# Fitting a nanobody to the helices and strand of a mycobacterial monooxygenase

A protein surface that mixes exposed backbone, hydrophobic side chains and charges poses an awkward chemical problem. A binder has to cover the greasy parts while replacing the hydrogen bonds that the polar parts made with water. The target here, an antibiotic biosynthesis monooxygenase from Mycobacteriaceae, offered such a surface, built from helices, a loop and a strand.

Target sequence: MSSSVGLLVLLEAIRGKEQELSSFLSDSLESVVEEQGSSSWYAFRINQSQFGIYDTFAHESGRQAQLVGKVAETLGTRAEGLLASPPKIQPLEVLAFK

Starting nanobody: QVQLQESGGGLVQAGGSLTLSCAVSGLSSSLFPMGWFRQAPGKEREFVAAINYNGDKTYYTDSVKGRFTISRDNAKNTVFLQMNSLKPEDTAVYYCAAGWQVIDDDPGSPRWYAYWGQGTQVTVSS

Predicted complex (target, then binder):
Amino acid sequence: MSSSVGLLVLLEAIRGKEQELSSFLSDSLESVVEEQGSSSWYAFRINQSQFGIYDTFAHESGRQAQLVGKVAETLGTRAEGLLASPPKIQPLEVLAFK
Amino acid sequence: QVQLQESGGGLVQAGGSLTLSCAVSGLSSSLFPMGWFRQAPGKEREFVAAINYNGDKTYYTDSVKGRFTISRDNAKNTVFLQMNSLKPEDTAVYYCAAGWQVIDDDPGSPRWYAYWGQGTQVTVSS
Repeated sequence: MSSSVGLLVLLEAIRGKEQELSSFLSDSLESVVEEQGSSSWYAFRINQSQFGIYDTFAHESGRQAQLVGKVAETLGTRAEGLLASPPKIQPLEVLAFK
Repeated sequence: QVQLQESGGGLVQAGGSLTLSCAVSGLSSSLFPMGWFRQAPGKEREFVAAINYNGDKTYYTDSVKGRFTISRDNAKNTVFLQMNSLKPEDTAVYYCAAGWQVIDDDPGSPRWYAYWGQGTQVTVSS
């Protein structure tokens, strides 16, 4: 029996900042995630201006730590000039994984 | 490092007014919903008011509607709570909080607020 929790984060790039947001996610934010020790982490692009992050955690305490940790701080300070609107999050339950 | 600092609390007579302020540092408040919560002795922390990132939507618990107004000044990274027609039941420690915008959810749940201030005491005497 496992009950894993996850966090989906959706990001909308400012017009003209799409490549910068892409680089931020793949270069800058990945380094911060590695320091935090996340168990699973994906950064992805949906279309020209829409991006996202998906991570999973063994327990709610890990998800809460992510919400207040360096990843959150980095989004709230370093990504400001890149986002057209606030990051939108969706907490979720992971039903299956491999 | 993110810090939220409340100020403006104090002792006031019933029917009076106070303005609480919350200075935000280490975080651009323009990216986050902000809220005010309060906790009376021996009670759970309860939602008071919230405001979305650009200020165009506000939310209030029923007991303060029409008396309290939340606002924000994103250029100064500051959030305010104007409290009018105060009642003894409003006595509590008031906390400023910065949260995440949750898809299709009400900003009243404290679970989604990641950063909290230390609180400022409001005491309303009858």

Residues are numbered sequentially along each chain, not by an antibody scheme. All structures and all gains or losses in binding were computed, and none was checked by experiment.

In the starting model, the binder's CDR1 loop lay against target G76 and E80, and Y53 of CDR2 rested on target P86. CDR3 paired its backbone with target I89 and reached across to the helix carrying L67. A script chose the mutations, and each trial was compared with the working design, the best one so far.

## Trial 1: Positions 100 and 103

Changing W to F at position 100 and I to A at position 103 was predicted to be highly deleterious. In CDR3, W100 had packed against target L67, A72, P87 and I89 and hydrogen-bonded to the L67 backbone, while I103 had covered target L10, K88 and I89. Both replacements removed hydrophobic bulk, but the variant could not be placed reliably and their effects could not be separated.

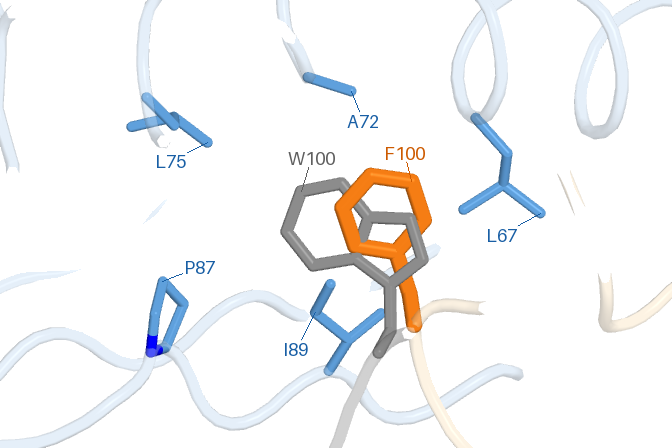
W to F at position 100 near target L67, A72, L75, P87 and I89, with the old side chain gray, the new one orange and the target blue. Each close-up shows one of several predicted models, with close polar atoms joined by dashes; the discussion ignores those that don't recur across predictions.

## Trial 2: Position 100

With only W to I at position 100, the modelled interaction became much weaker. Again no dependable pose emerged. Isoleucine is hydrophobic, but it lacks both the broad ring and the NH of tryptophan. The binder probably needed that ring to span the target's helix and strand, the hydrogen bond to target L67, or both.

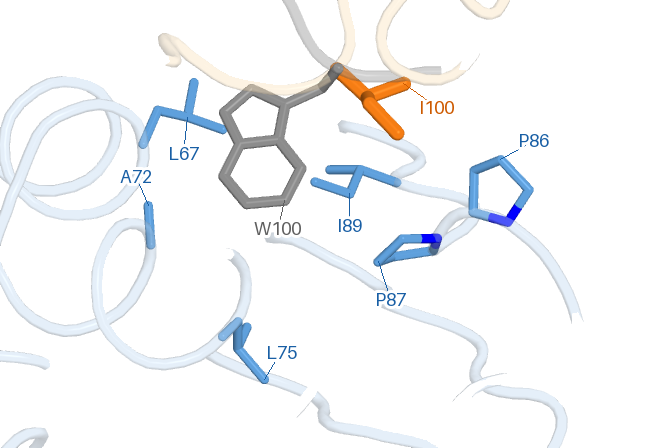
W to I at position 100 among target L67, A72, L75, P86, P87 and I89.

## Trial 3: Positions 100 and 101

The variant with W to L at position 100 and Q to E at position 101 was expected to be a far weaker binder. Its placement was too uncertain for contacts to be read. Leucine shares the shortcomings of the other tryptophan replacements, making it the likelier cause, though the glutamate was not tested alone.

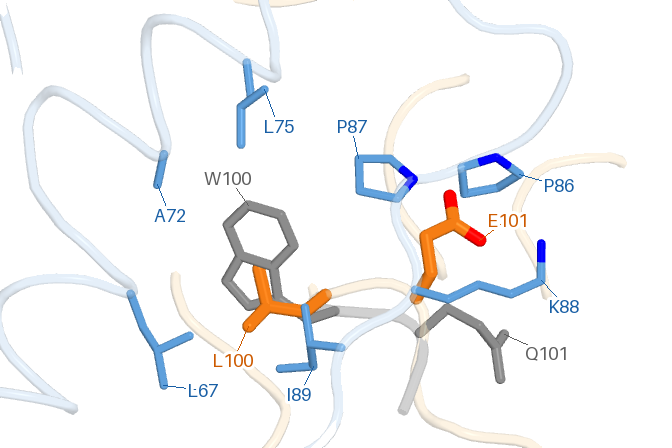
W to L at position 100 and Q to E at position 101, laid onto the earlier design's pose near target L67, A72, L75 and P86 to I89.

## Trial 4: Positions 101 and 111

Combining Q to E at position 101 with R to Q at position 111 was predicted to be beneficial, and this became the working design. The binder's E101 kept its backbone hydrogen bond with target I89 and added packing against K88, a plausible neighbour for an acid. Q111 only grazed target E60, Q64 and L67, much as arginine had grazed Q64. Binder V102 also gained target P91, while V2 left target E73. Neither mutation could claim the credit alone.

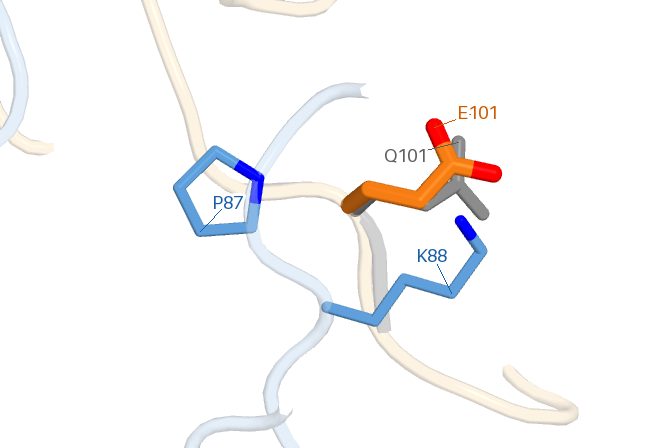
Q to E at position 101 beside target P87 and K88.

## Trial 5: Positions 53 and 102

The modelled interaction weakened sharply with Y to F at position 53 and V to A at position 102. The binder's Y53 had rested on target P86, and V102 on target I89 and P91. One mutation removed a hydroxyl and the other trimmed hydrophobic cover from the strand, but without a trustworthy pose the cause stayed open.

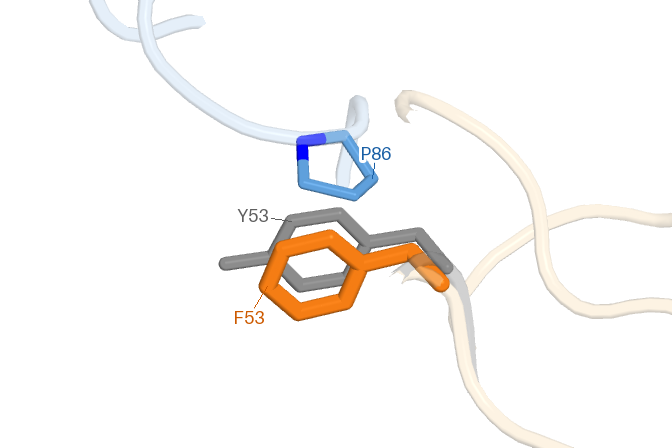
Y to F at position 53 next to target P86.

## Trial 6: Position 109

S to N at position 109 was predicted to be neutral and was not kept. Neither side chain made lasting contact with the target from this part of CDR3. The binder's Q111 picked up a hydrogen bond to target E60, with no evident benefit.

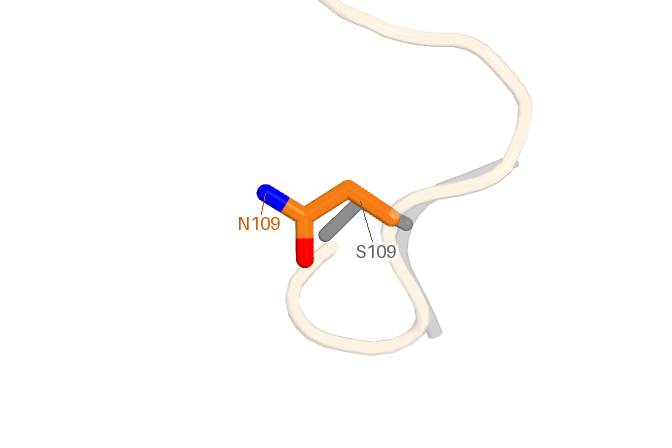
S to N at position 109, with no target residue close enough to draw.

## Trial 7: Positions 53 and 101

A weaker binder was expected from Y to L at position 53 together with E to D at position 101. Leucine still packed on target P86. The shorter aspartate kept the backbone bond with target I89 but no longer reached K88. Binder W100 also lost target P87, although W112 gained target R63. Looser packing along the strand may explain the result, but either mutation could have contributed.

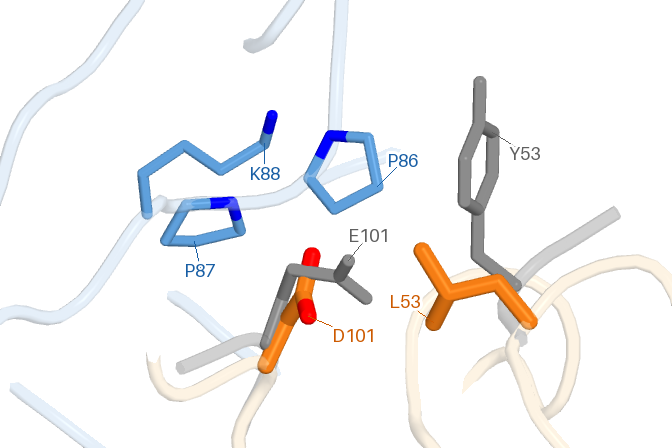
E to D at position 101 and Y to L at position 53, with target P86, P87 and K88.

## Trial 8: Position 26

G to F at position 26 left the modelled interaction essentially unchanged, and the working design stood. Both residues merely brushed target T77. The large ring found nothing to pack against at this edge of CDR1.

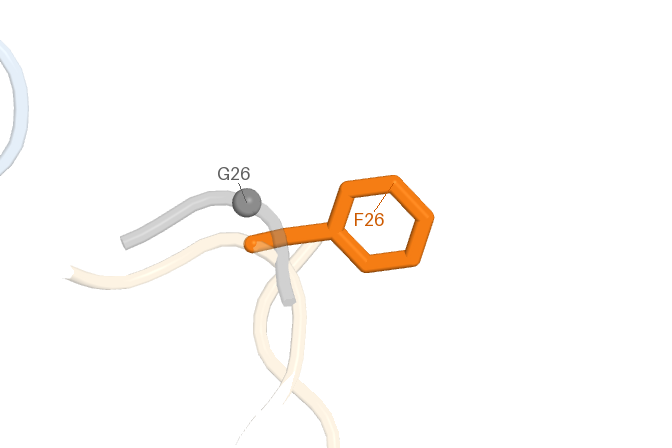
G to F at position 26, with no target residue within drawing range.

## Trial 9: Position 103

Changing I to E at position 103 was predicted to be deleterious. Glutamate preserved the backbone bond with target I89 and the contact with Q90, but gave up isoleucine's packing on K88 and I89. No salt bridge to that lysine appeared. The position seemed better served by a hydrophobic side chain lying along the strand than by a complementary charge.

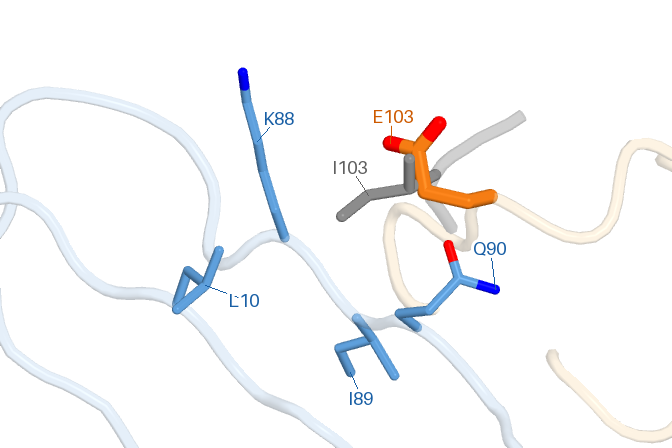
I to E at position 103 near target L10, K88, I89 and Q90.

## Trial 10: Positions 27 and 115

The pairing of L to I at position 27 and Y to K at position 115 was predicted to be neutral and was set aside. Packing from binder position 27 shifted from target G76 to T77. K115 formed a salt bridge with target E73, which tyrosine had hardly reached. Binder W100 and Q111 gained contacts with target L75 and Q64, respectively, but S28 lost its hydrogen bond to target E80. These changes may have offset each other, and exposed salt bridges often add little.

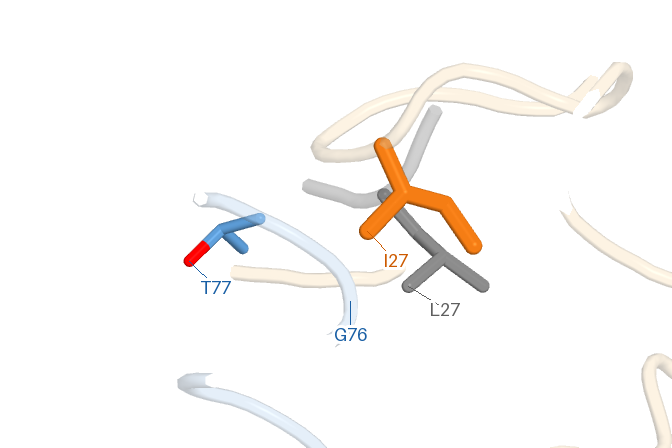
L to I at position 27 against target G76 and T77.

## Trial 11: Position 31

With L to M at position 31, the modelled interaction got stronger, and the mutation entered the working design. Leucine had packed on target E80 and P86, and methionine extended this to A79, L83 and S85. Its longer, flexible side chain probably fitted better where the target's helix turns into a loop. Binder S28 traded its hydrogen bond to target E80 for bonds to the G76 and T77 backbone, and the backbone of binder Q1 bonded to target E73.

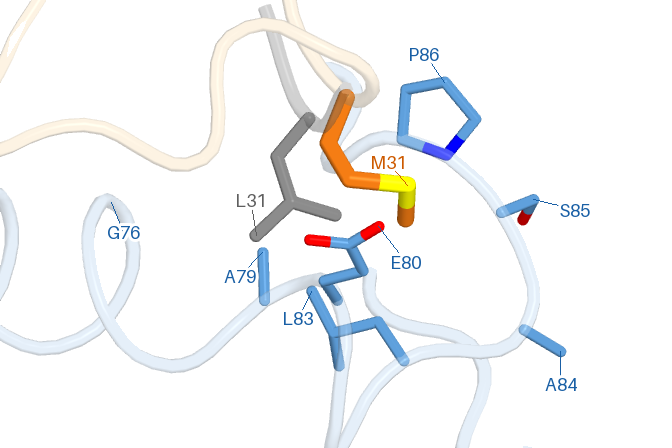
L to M at position 31 among target G76, A79, E80 and L83 to P86.

## Trial 12: Positions 29 and 101

The design with S to F at position 29 and E to Q at position 101 was expected to be a stronger binder, and both mutations were carried forward. Binder S29 had made no stable contact, whereas F29 hydrogen-bonded to target E80 through its backbone. Neighbouring S28 gained packing on target A79 and bonds to the A79 and E80 backbone, though Y115 lost target V68.

The restored Q101 kept its backbone bond with target I89 but not the K88 packing, so that contact was apparently dispensable. Phenylalanine may have helped by shaping CDR1, although its effect was not isolated.

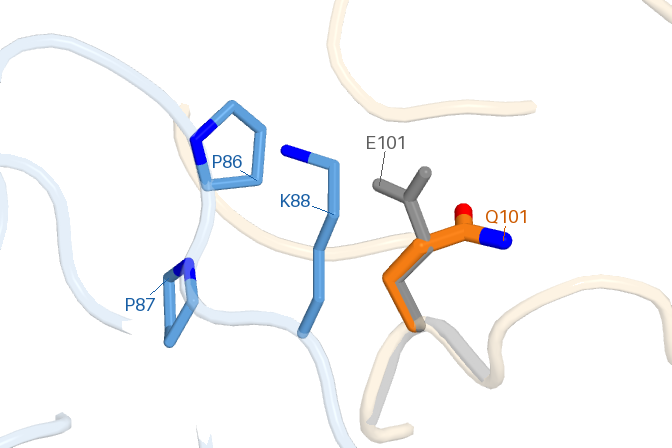
E to Q at position 101 beside target P86, P87 and K88.

## Trial 13: Positions 29 and 112

F to Y at position 29 with W to Q at position 112 was predicted to be strongly deleterious. The binder's W112 had covered target L67 and P91, and the smaller, polar glutamine made no steady contact. In CDR1, Y29 lost the backbone bond to target E80, G26 lost its bond to target T77, and M31 left target L83. Uncovering the hydrophobic patch was a likely cost, but both loops had suffered.

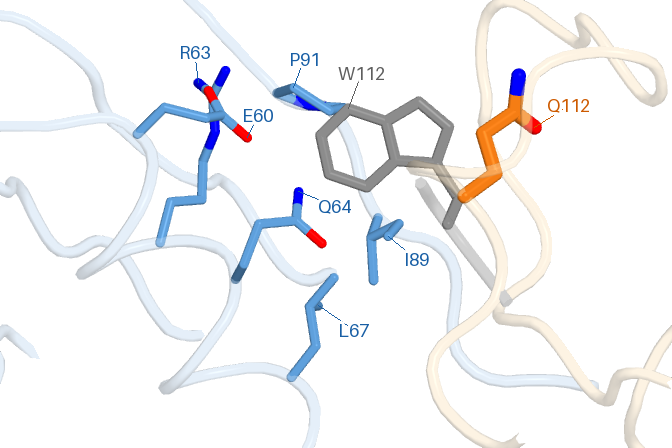
W to Q at position 112 near target E60, R63, Q64, L67, I89 and P91.

## Trial 14: Position 26

On the updated working design, G to F at position 26 was again predicted to be neutral, so glycine stayed. The binder's G26 had by now formed a backbone hydrogen bond to target T77, which phenylalanine reduced to a glancing contact. That bond apparently contributed little.

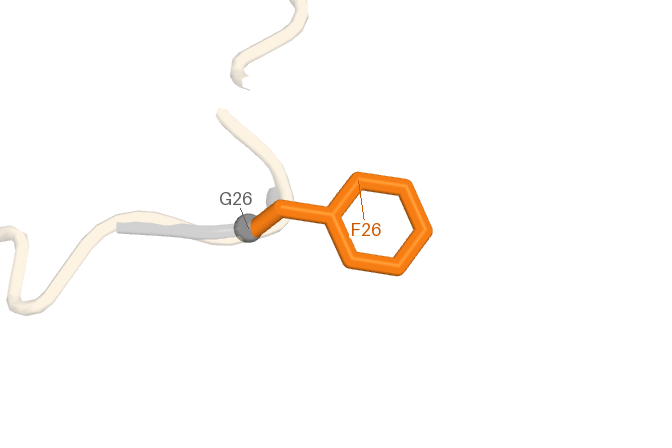
G to F at position 26, with no target residue near enough to show.

## Trial 15: Positions 111 and 115

Q to N at position 111 and Y to D at position 115 together made the modelled interaction far weaker. Binder N111 packed on target Q64, while D115 lost tyrosine's faint contacts with target L67 and E73. An acid near E73 might have been repelled, but these small local changes did not explain so large a drop. Farther away, binder G26, S28 and F29 lost hydrogen bonds to target T77, G76 and E80, respectively.

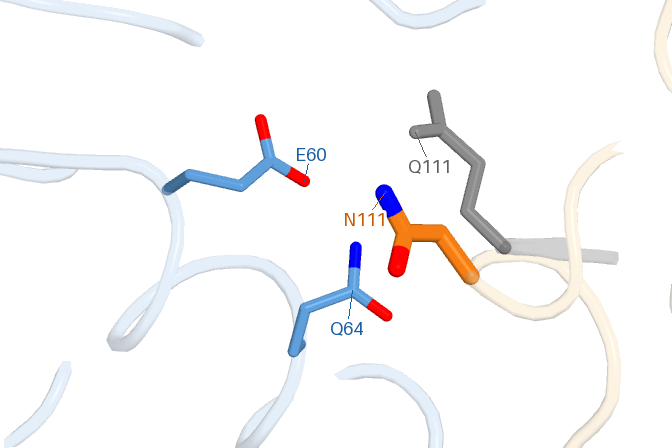
Q to N at position 111 with target E60 and Q64.

## Trial 16: Positions 53 and 102

A much weaker binder was expected from Y to L at position 53 plus V to A at position 102. Leucine kept contact with target P86, but alanine scarcely reached target I89. Binder Q101 gained target P86, while F29, M31 and F32 lost their contacts with target E80, L83 and P87, respectively. Both variants containing A102 had fared very poorly, suggesting that valine's bulk mattered, though both also changed position 53.

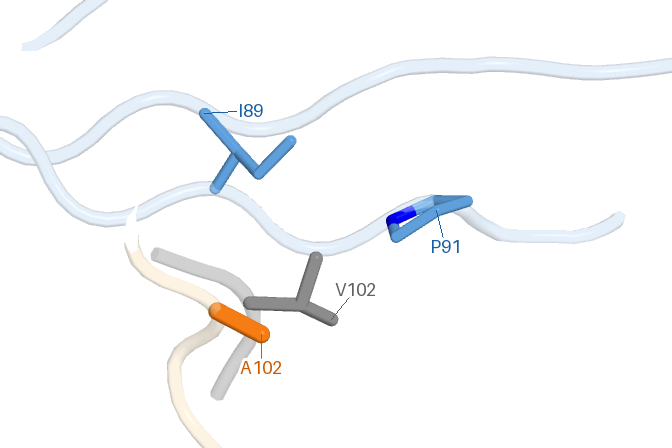
V to A at position 102 near target I89 and P91.

## Trial 17: Position 28

S to T at position 28 was predicted to be highly deleterious. Threonine kept the hydrogen bonds to target G76 and T77, but lost those to the A79 and E80 backbone, along with packing on A79. The backbone bonds from binder G26 to target T77, and from F29 and S30 to target E80, also disappeared. Binder Y115 regained target V68. The extra methyl group probably stopped CDR1 from settling closely against the end of the helix.

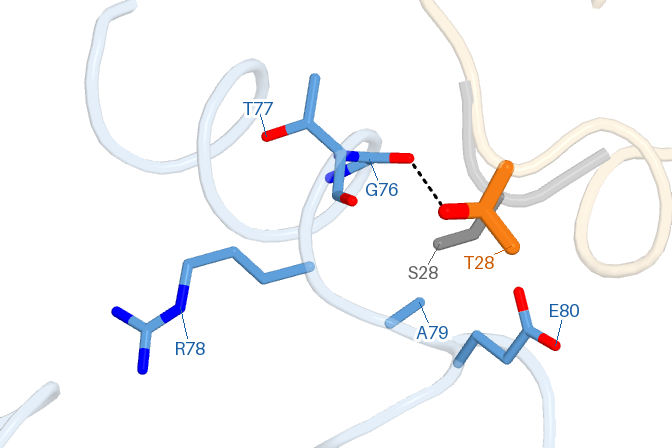
S to T at position 28 alongside target G76 to E80.

## Trial 18: Positions 28 and 31

The modelled interaction was also much weaker when S to T at position 28 came with M to T at position 31. Binder T28 again missed the target's A79 and E80 backbone. T31 retained target A79 and P86 but not E80, L83 or S85, and binder G26, L27 and F29 lost contacts too. Since T28 alone had caused a large predicted loss, the share of T31 was unclear.

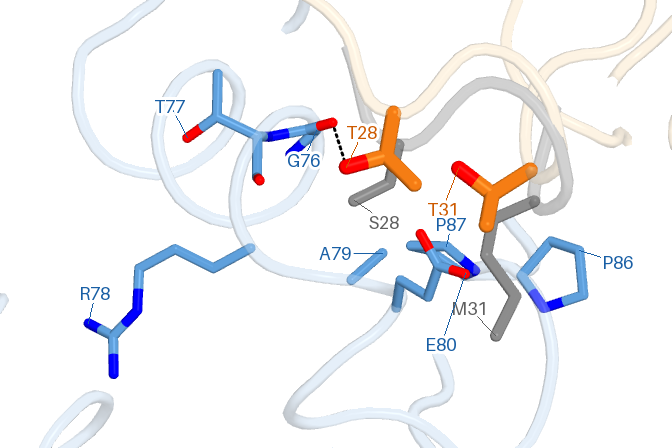
S to T at position 28 and M to T at position 31, with target G76 to E80, P86 and P87.

## Trial 19: Position 31

On its own, M to T at position 31 was predicted to be deleterious. Threonine again packed only on target A79 and P86. Binder S28, F29 and F32 lost contacts with target G76, E80 and P87, respectively, while W112 gained target R63. Methionine had now outperformed both leucine and threonine, plausibly because it reached farther into the target's loop.

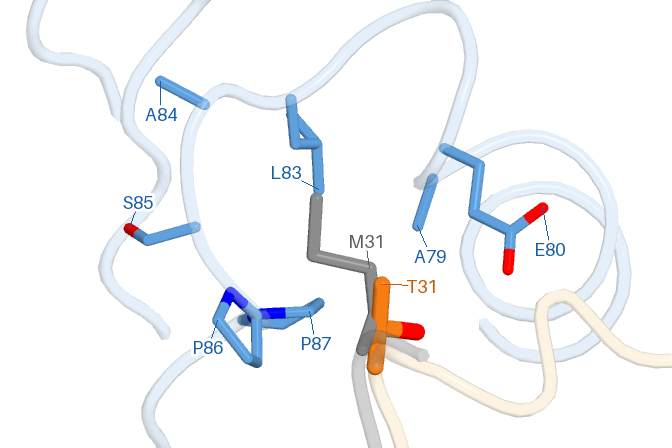
M to T at position 31 near target A79, E80 and L83 to P87.

## What this target wants from a binder

The best design came from trial 12. It differed from the start by S to F at position 29, L to M at position 31 and R to Q at position 111. Its interface was modelled with confidence, and it was expected to be a far stronger binder.

Final nanobody: QVQLQESGGGLVQAGGSLTLSCAVSGLSFSMFPMGWFRQAPGKEREFVAAINYNGDKTYYTDSVKGRFTISRDNAKNTVFLQMNSLKPEDTAVYYCAAGWQVIDDDPGSPQWYAYWGQGTQVTVSS

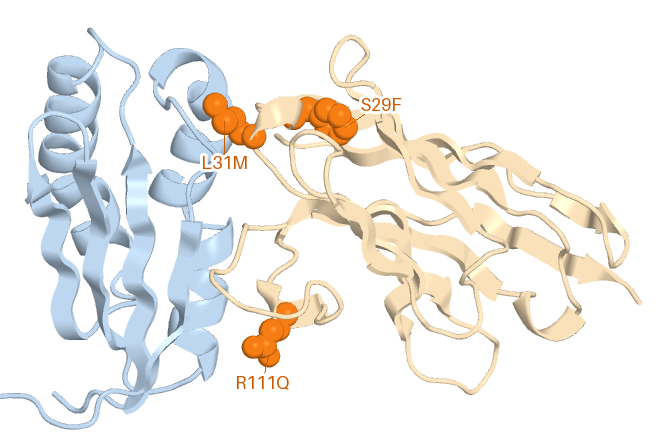
The final complex, with the target pale blue, the binder pale orange and side chains that differ from the start as orange spheres.

In CDR3, the predictions favored tryptophan at position 100, bridging target L67 and I89, and hydrophobic I103 along the target strand. V102 and W112 also appeared to supply useful hydrophobic cover, though they were only changed alongside other residues, as was Y53 over target P86. Position 101 paired with target I89 through its backbone and accommodated glutamine or glutamate.

In CDR1, the predictions favored a small serine at position 28, bonding to the target backbone between G76 and E80, and a long, flexible methionine at position 31, reaching L83 and S85. F29 and Q111 belonged to the best design without being individually tested, while the mutations at positions 26 and 109 made little difference.

The changes to avoid, by these predictions, were smaller side chains at position 100, an acid at 103, and threonine at 28 or 31. Close fit and backbone hydrogen bonding appeared to count for more at this site than added charge pairs.